# Mutating a nanobody against a YafQ family toxin

The target was a type II toxin-antitoxin system YafQ family toxin from Bacteroidota.

Target sequence: MYRLEYTTNFKKDLKTCKKRGLELHLLQRVIDILQETGTLPNQYRPHKLSGKFEGLWECHIKSDWLLIWQQNDTELVLIMTDTGTHADLY

Starting nanobody, numbered sequentially along the chain: EVQLVESGGGLVQPGGSLTLSCAASGFTFSSFGMAWYRQAPGKKRELVAGISVLEVTKYMDSVKGRFTISRDNAKNSVYLQMNSLRAEDTAVYYCATPSKRRGTKDYVWGQGTLVTVSS

Co-folded model of the target and the binder:
């Protein structure tokens, strides 16, 4: 089971998601799965990012709702860094 | 030093209501999930309600619909609104949050507040 950490930027992104009426329980479900095993089912399309976000992971909560995080499997730490639509993040 | 201080416990009749409060200090409150646990005499401590950083809530089955957990990040406080109280709700109620210490799964606990539901 991983330790969760949340960046200041992630907390700002949560406020934006809440204002838009996004269903935060869906995001919580993904975070819970990720915390337990460090992996996600294929339906969330988890993948590593390259370029600007090299070394971070991304998945799809829904079709235009993304979660970005840093994962350290040696220390068993997950750092939630970004969430929102493609327009919000890119 | 992390401190959790519960208040609001007391004696109440069956069917009554109480609001428990937990004041937190010594850590970045908005970055941690919070929970209420309870322990009745001779019983193990059990989870009553939790609220995440995302403000997503969960409840044990026996209190669902009667108890409401909430948080106020500006006041570093978590609350438990308890309605329709029953004798079986009698317990010491504890506020809790996960320890930030690396490599541990320990919780930080308050000292507790007693709730007695009796005629």
């Amino acid at each position: 089971m991983y330790r969760l950490e949340y960046t200041t930027n992630f907390k700002k992104d949560l406020k934006t998601c809440k204002k838009r009426g996004l269903e935060l329980h869906l995001l919580q479900r993904v975070i819970d799965i990720l915390q337990e095993t460090g992996t996600l089912p294929n339906q969330y399309r988890p993948h590593k990012l390259s370029g600007k976000f090299e070394g971070l992971w991304e998945c799809h909560i829904k079709s235009d709702w993304l979660l970005i995080w840093q994962q350290n499997d040696t220390e068993l730490v997950l750092i939630m860094t970004d969430t929102g639509t493609h327009a919000d993040l890119y | 030093e992390v401190q959790l201080v519960e208040s609001g416990g007391g004696l109440v009749q069956p069917g009554g209501s109480l609001t428990l409060s937990c004041a937190a200090s010594g850590f970045t409150f908005s970055s941690f999930g919070m929970a209420w646990y309870r322990q009745a005499p001779g019983k193990k401590r059990e989870l009553v309600a939790g609220i995440s950083v995302l403000e997503v809530t969960k409840y044990m089955d026996s209190v669902k619909g009667r108890f409401t957990i909430s948080r106020d990040n500006a006041k570093n406080s978590v609350y438990l609104q308890m309605n329709s109280l029953r004798a079986e709700d009698t317990a010491v109620y504890y506020c809790a949050t996960p320890s930030k210490r690396r490599g541990t799964k320990d919780y930080v606990w308050g000292q507790g507040t007693l709730v007695t539901v009796s005629s």

All structures and outcomes described here were computed by structure prediction, and binding was never measured.

## Design 1: glutamine in place of Ser30, arginine in place of Ser31

In the nanobody's CDR1, Ser30 grazed the target's Lys11 and Ser31 hydrogen-bonded to it. With glutamine at 30 and arginine at 31, the design came out far behind the starting nanobody in the prediction. No reliable pose emerged. Arginine may have been repelled by the lysine, though its effect cannot be separated from the glutamine's.

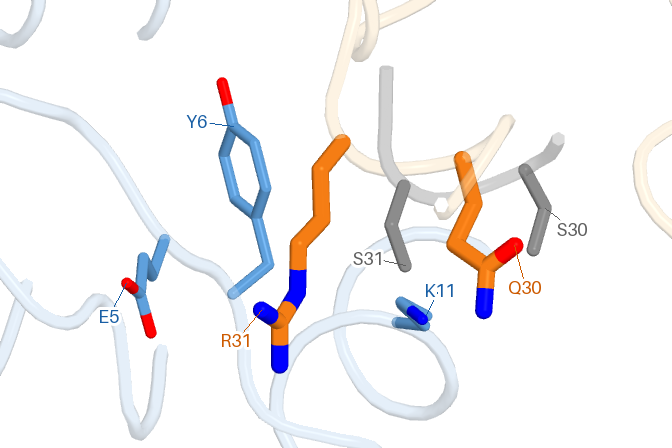
Gln30 and Arg31 near target Glu5, Tyr6 and Lys11, with old side chains gray, new ones orange and target residues blue. Throughout, dashed lines are the polar contacts of just the one model drawn; the text follows the consensus of the predictions, so the two can differ.

## Design 2: phenylalanine in place of Ser31, glutamine in place of Thr104

Phenylalanine replaced Ser31, the partner of target Lys11, and glutamine replaced Thr104, a CDR3 residue without lasting target contact. Together they were predicted to impair binding severely, and the nanobody's placement became uncertain. A bulky ring cannot reproduce serine's hydrogen bond, but either mutation could have been responsible.

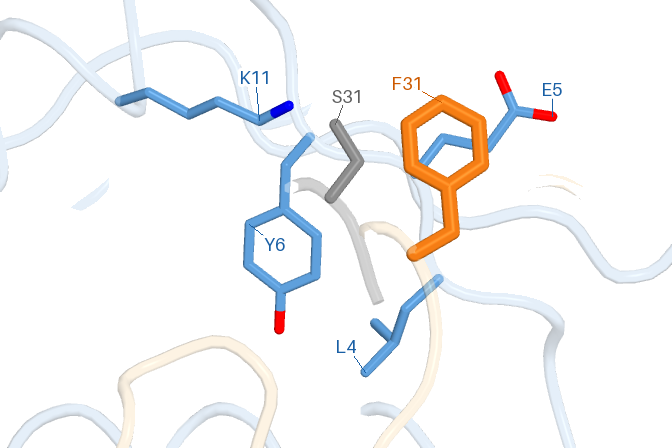
Phe31 with target Leu4, Glu5, Tyr6 and Lys11.

## Design 3: arginine in place of Thr28, isoleucine in place of Leu54, asparagine in place of Lys100

Leu54 in CDR2 nestled among the target's helical residues Leu14, Leu27, Gln28 and Ile31. Thr28 only brushed target Lys11, and Lys100 target Leu4. Replacing all three was predicted to destabilize the complex greatly, leaving no dependable pose. Isoleucine branches closer to the backbone than leucine and may have fitted this largely hydrophobic patch poorly, although it was not tested alone.

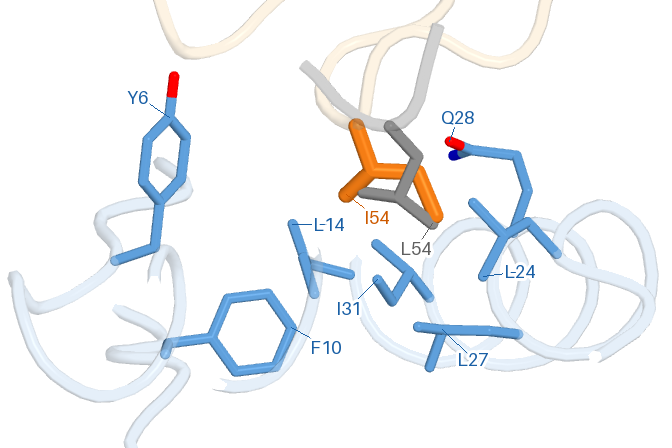
Ile54 among target residues including Leu14, Leu27, Gln28 and Ile31.

## Design 4: glutamine in place of Ser52, threonine in place of Val56

Both mutations lay in CDR2, where Ser52 hydrogen-bonded to target Gln28 and Val56 rested against target Leu24, His25 and Gln28. This design was far inferior by the score, and its binding mode was unresolved. Glutamine may have been too long for serine's bond, while threonine put a hydroxyl where valine had offered a nonpolar methyl group.

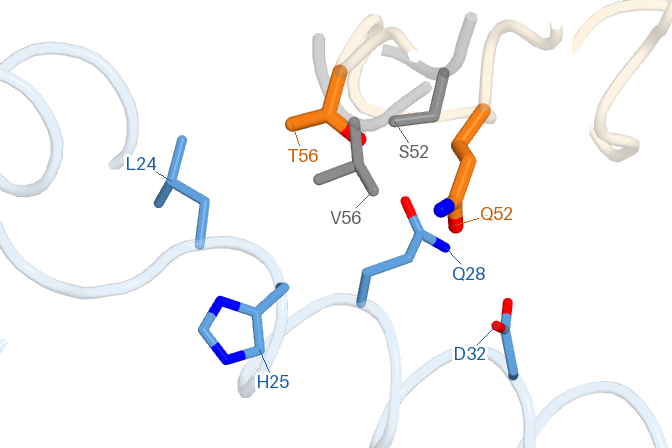
Gln52 and Thr56 with target Leu24, His25, Gln28 and Asp32.

## Design 5: leucine in place of Thr104

The sole mutation put leucine at Thr104, which had no persistent partner on the target. The design came out far behind in the prediction, without a trustworthy pose. The contacts do not explain this. Threonine may have supported the shape of CDR3, or the starting pose may simply have been easy to upset.

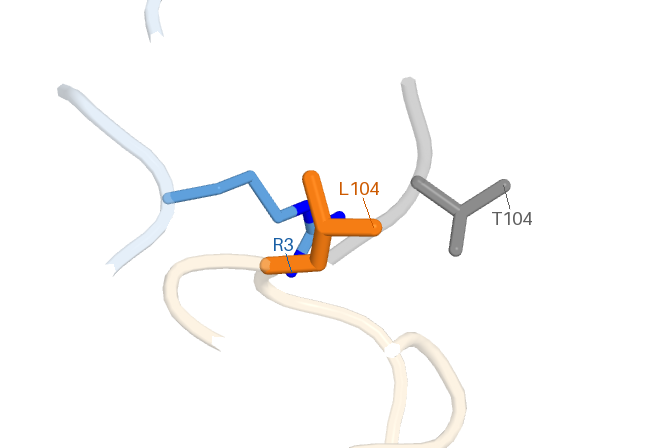
Leu104 and target Arg3, with the variant laid onto the earlier pose.

## Design 6: serine in place of Val56

Serine replaced the valine that lay against target Leu24, His25 and Gln28. This alone was predicted to impair binding severely, and the nanobody could not be placed reliably. Serine is smaller and more polar, so lost hydrophobic packing is a likely cause, consistent with the threonine in design 4.

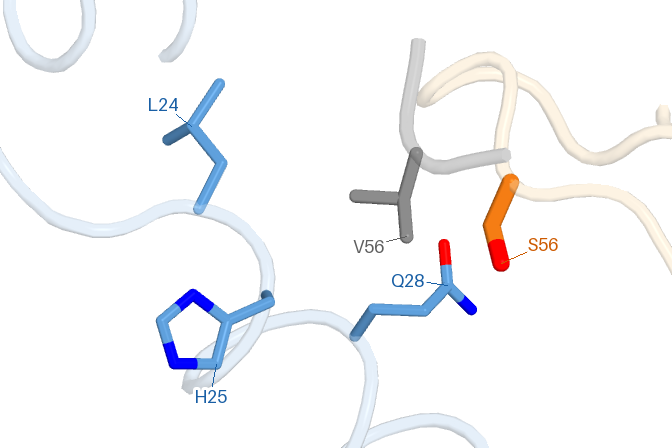
Ser56 with target Leu24, His25 and Gln28.

## Design 7: threonine in place of Ser31, arginine in place of Ser99, isoleucine in place of Arg102

Ser31 had its hydrogen bond to target Lys11. In CDR3, Ser99 made no regular contact, while Arg102 leaned on target Glu75 and formed a salt bridge with it. By the score, the triple mutant was far inferior, and no clear pose remained. Isoleucine cannot form a salt bridge, but added bulk at the other positions might have mattered as much.

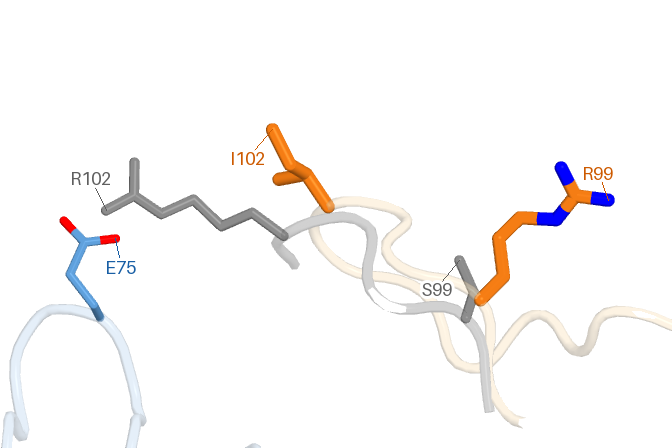
Arg99 and Ile102 with target Glu75, overlaid on the earlier pose.

## Design 8: arginine in place of Ser30, glycine in place of Ser31, arginine in place of Lys105

These mutations removed both serines beside target Lys11 and changed Lys105, which had no settled contact. They were predicted to destabilize the complex greatly, so the starting nanobody remained the running best. With the pose uncertain, plausible causes include the missing hydroxyl at 31 and a positive charge at 30 facing the target's lysine.

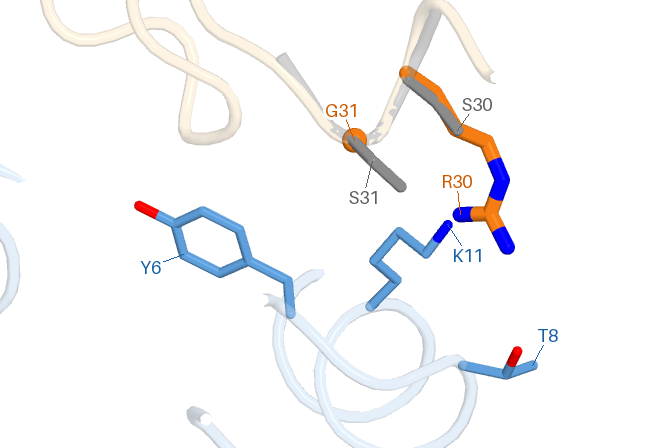
Arg30 and Gly31 with target Tyr6, Thr8 and Lys11, overlaid on the earlier pose.

## Design 9: aspartate in place of Ser30

Aspartate replaced Ser30, which made only glancing contact with target Lys11. The mutation was predicted to improve binding, and this design became the running best. Asp30 lay against Lys11 and formed a salt bridge with it. A short acidic side chain probably suited that positive charge, turning a marginal contact into a useful one.

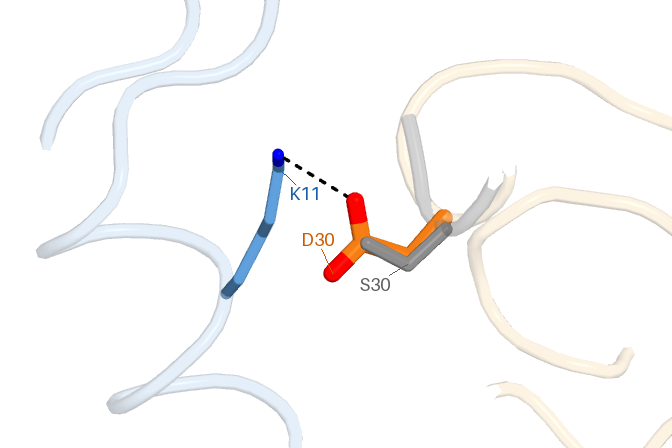
Asp30 and target Lys11.

## Design 10: proline in place of Arg101

With Asp30 carried forward, proline replaced Arg101, a CDR3 residue with no consistent target contact. The design came out about level in the prediction and was not kept. Pro101 found no lasting partner either, suggesting that the loop tolerated a stiffer backbone here without gaining from it.

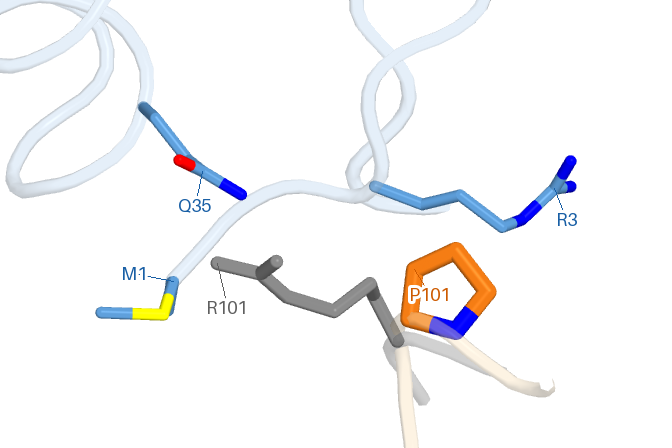
Pro101 with target Met1, Arg3 and Gln35.

## Design 11: arginine in place of Ser52

Arginine replaced the serine that hydrogen-bonded to target Gln28. The design was far inferior to the running best by the score and had no credible pose. Like glutamine in design 4, arginine can donate hydrogen bonds but is much longer than serine, which suggests that space at this position was tight.

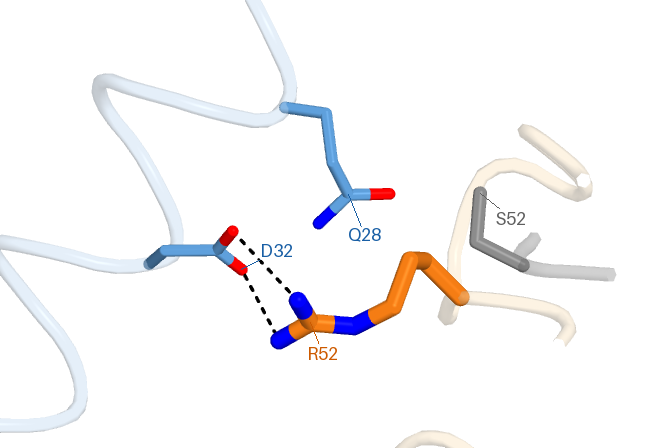
Arg52 with target Gln28 and Asp32.

## Design 12: proline in place of Arg101, arginine in place of Lys105

In the running best, Arg101 lacked a regular partner and Lys105 just reached target Met1. Mutating both was predicted to impair binding. Pro101 now brushed target Leu4, and Arg105 settled against Met1. These added contacts do not explain the decline, and they show that touching more of the target need not improve a prediction.

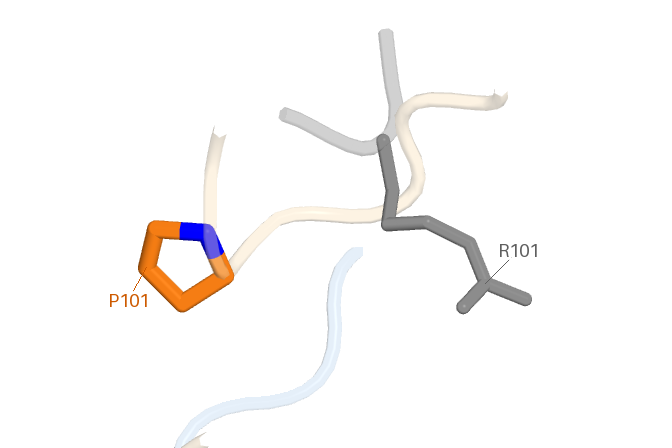
Pro101, with the old binder laid onto the new pose and no target residue close enough to draw.

## Design 13: serine in place of Asp30, tyrosine in place of Lys100, proline in place of Arg101

Asp30, salt-bridged to target Lys11, reverted to serine, while tyrosine and proline replaced two CDR3 residues without stable contacts. The design came out behind in the prediction. Ser30 hydrogen-bonded to Lys11, Tyr100 skimmed target Arg3 and Gln35, and Pro101 remained unengaged. Given design 9, losing the salt bridge is the likeliest explanation.

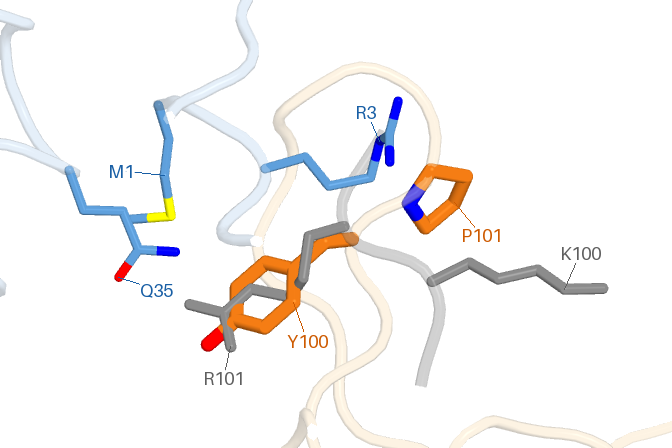
Tyr100 and Pro101 with target Met1, Arg3 and Gln35.

## Design 14: proline in place of Thr57, glutamate in place of Pro98

Neither Thr57 in CDR2 nor Pro98 in CDR3 touched the target consistently. Replacing them was predicted to stabilize the complex, and both mutations joined Asp30 in the running best.

The new residues made no lasting contacts themselves. However, the nanobody's Lys100 now lay against target Arg3, formed a backbone-to-backbone hydrogen bond with target Leu4 and made a salt bridge with target Glu5. Proline restricts the backbone, so removing one and adding another may have let the loops settle differently. Neither mutation can be credited alone.

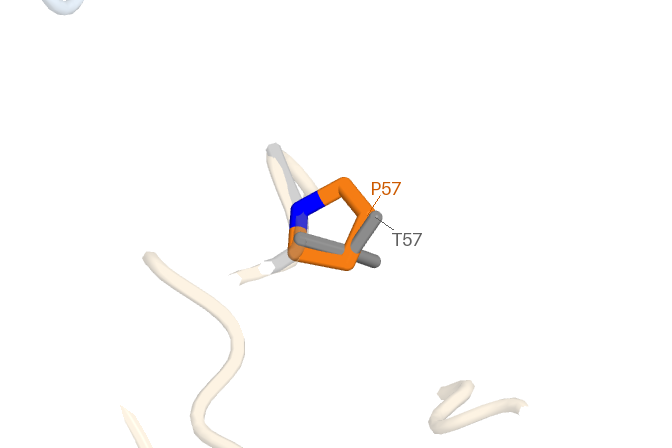
Pro57, with no target residue close enough to draw.

## Design 15: tryptophan in place of Asp30, asparagine in place of Val56

Asp30 paired with target Lys11, and Val56 covered target Leu24, His25 and Gln28. With tryptophan and asparagine there, the design fell far behind the running best in the prediction. Its pose was unreliable, probably because it gave up a complementary charge, a nonpolar contact or both.

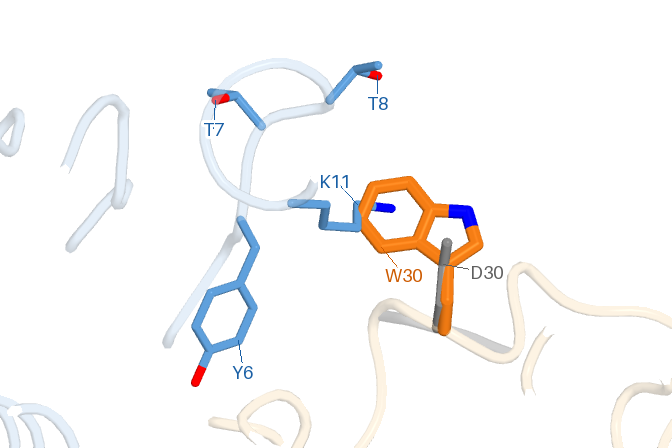
Trp30 with target Tyr6, Thr7, Thr8 and Lys11, overlaid on the earlier pose.

## Design 16: threonine in place of Ser52, tyrosine in place of Val53, glycine in place of Lys100

Ser52 bonded to target Gln28, and Val53 sat against target Tyr6. Lys100 engaged target Arg3, Leu4 and Glu5, with a further backbone hydrogen bond to target Gln35. The three mutations were predicted to impair binding severely, and no convincing pose was found. Larger residues may have crowded CDR2, while glycine removed a salt-bridging side chain and may have loosened CDR3.

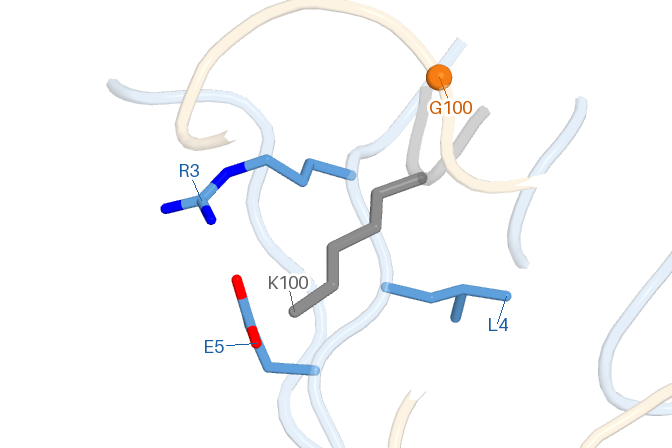
Gly100 with target Arg3, Leu4 and Glu5, overlaid on the earlier pose.

## Design 17: phenylalanine in place of Val53, glutamine in place of Leu54

These CDR2 neighbors both supplied nonpolar contact, Val53 with target Tyr6 and Leu54 with target Leu14, Leu27, Gln28 and Ile31. The double mutant was far inferior by the score, its position on the target undetermined. A polar amide would probably suit the hydrophobic patch poorly, and an aromatic ring at 53 may have been too large, as in design 16.

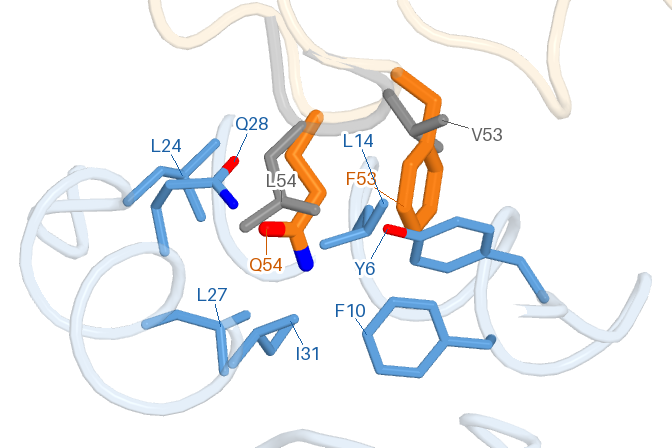
Phe53 and Gln54 with target residues including Tyr6, Leu14, Leu27 and Ile31, overlaid on the earlier pose.

## Design 18: proline in place of Gly33, tryptophan in place of Lys100, threonine in place of Asp106

Gly33 in CDR1 and Asp106 in CDR3 had no enduring contacts, whereas Lys100 reached target Arg3, Leu4, Glu5 and Gln35. The design came out ahead in the prediction, and all three mutations entered the running best.

Trp100 spread across target Met1, Tyr2 and Arg3, while Pro33 and Thr106 gained no regular partners. The lysine's polar bonds disappeared. The nanobody's Arg101 also lost a hydrogen bond to the backbone of target Met1 and no longer lay against the like-charged target Arg3. The broad indole ring and reduced repulsion may have outweighed the lost bonds, though the mutations' separate contributions are unknown.

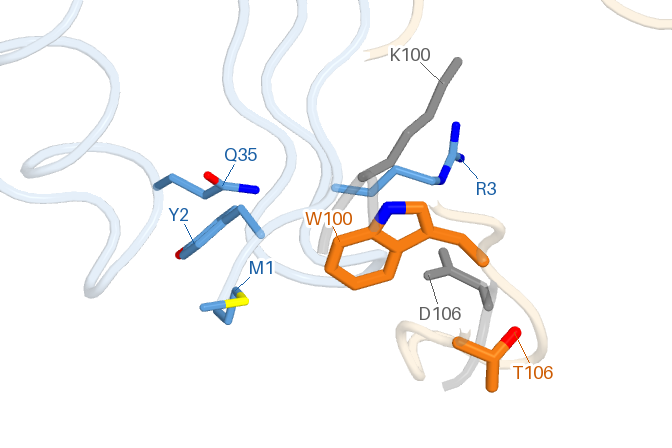
Trp100 and Thr106 with target Met1, Tyr2, Arg3 and Gln35, with the old binder laid onto the new pose.

## Design 19: arginine in place of Lys105

Arginine replaced Lys105, which lightly touched target Met1. Predicted binding was essentially unchanged, and the mutation was not kept. Arg105 rested more fully on Met1, as in design 12, but this charge-preserving swap apparently added little.

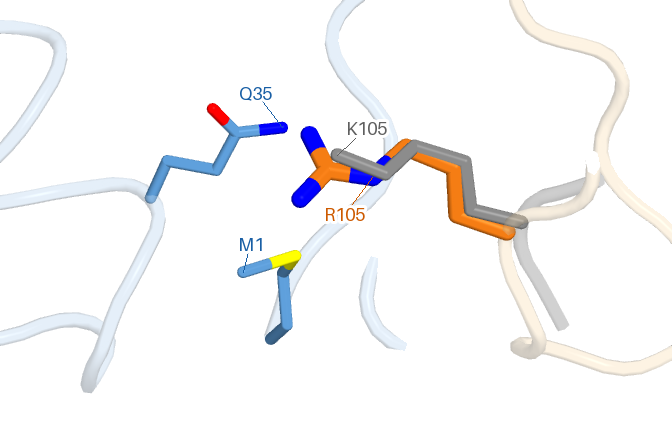
Arg105 with target Met1 and Gln35.

## The final design

Design 18 was the overall best, with a confidently modelled interface, and came out far ahead of the starting nanobody in the prediction. It carried Asp30, Pro33, Pro57, Glu98, Trp100 and Thr106.

Final sequence: EVQLVESGGGLVQPGGSLTLSCAASGFTFDSFPMAWYRQAPGKKRELVAGISVLEVPKYMDSVKGRFTISRDNAKNSVYLQMNSLRAEDTAVYYCATESWRRGTKTYVWGQGTLVTVSS

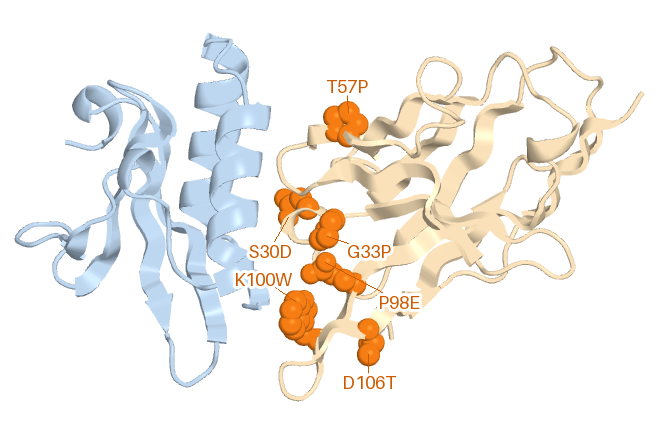
The whole final complex, with the target pale blue, the nanobody pale orange and side chains that differ from the start as orange spheres.

## What this target wants from a binder

The predictions favored keeping the CDR2 contacts intact. These were a small hydrogen-bonding serine at 52 for target Gln28, a compact valine at 53 for target Tyr6, and leucine at 54 for the patch around target Leu14, Leu27 and Ile31. Nonpolar Val56 covered target Leu24, His25 and Gln28. The nanobody's Glu55 formed a salt bridge with target Lys18 but was never varied. Single mutations supported the preferences at 52 and 56, while those at 53 and 54 rested on combinations.

In CDR1, the predictions favored meeting target Lys11 with an acidic residue at 30 and a hydrogen-bonding serine at 31. In CDR3, they favored tryptophan at 100 against the target's first three residues, at least alongside the accompanying loop mutations. The starting salt bridge from Arg102 to target Glu75 was not among the final contacts.

The mutations to avoid, by these predictions, were long side chains at 52 and polar ones at 56, and more tentatively aromatic rings at 53, replacements for Ser31 or Leu54, and positive charge beside target Lys11. Loop positions without direct contacts also deserved care, since both designs that replaced Thr104 fell far behind.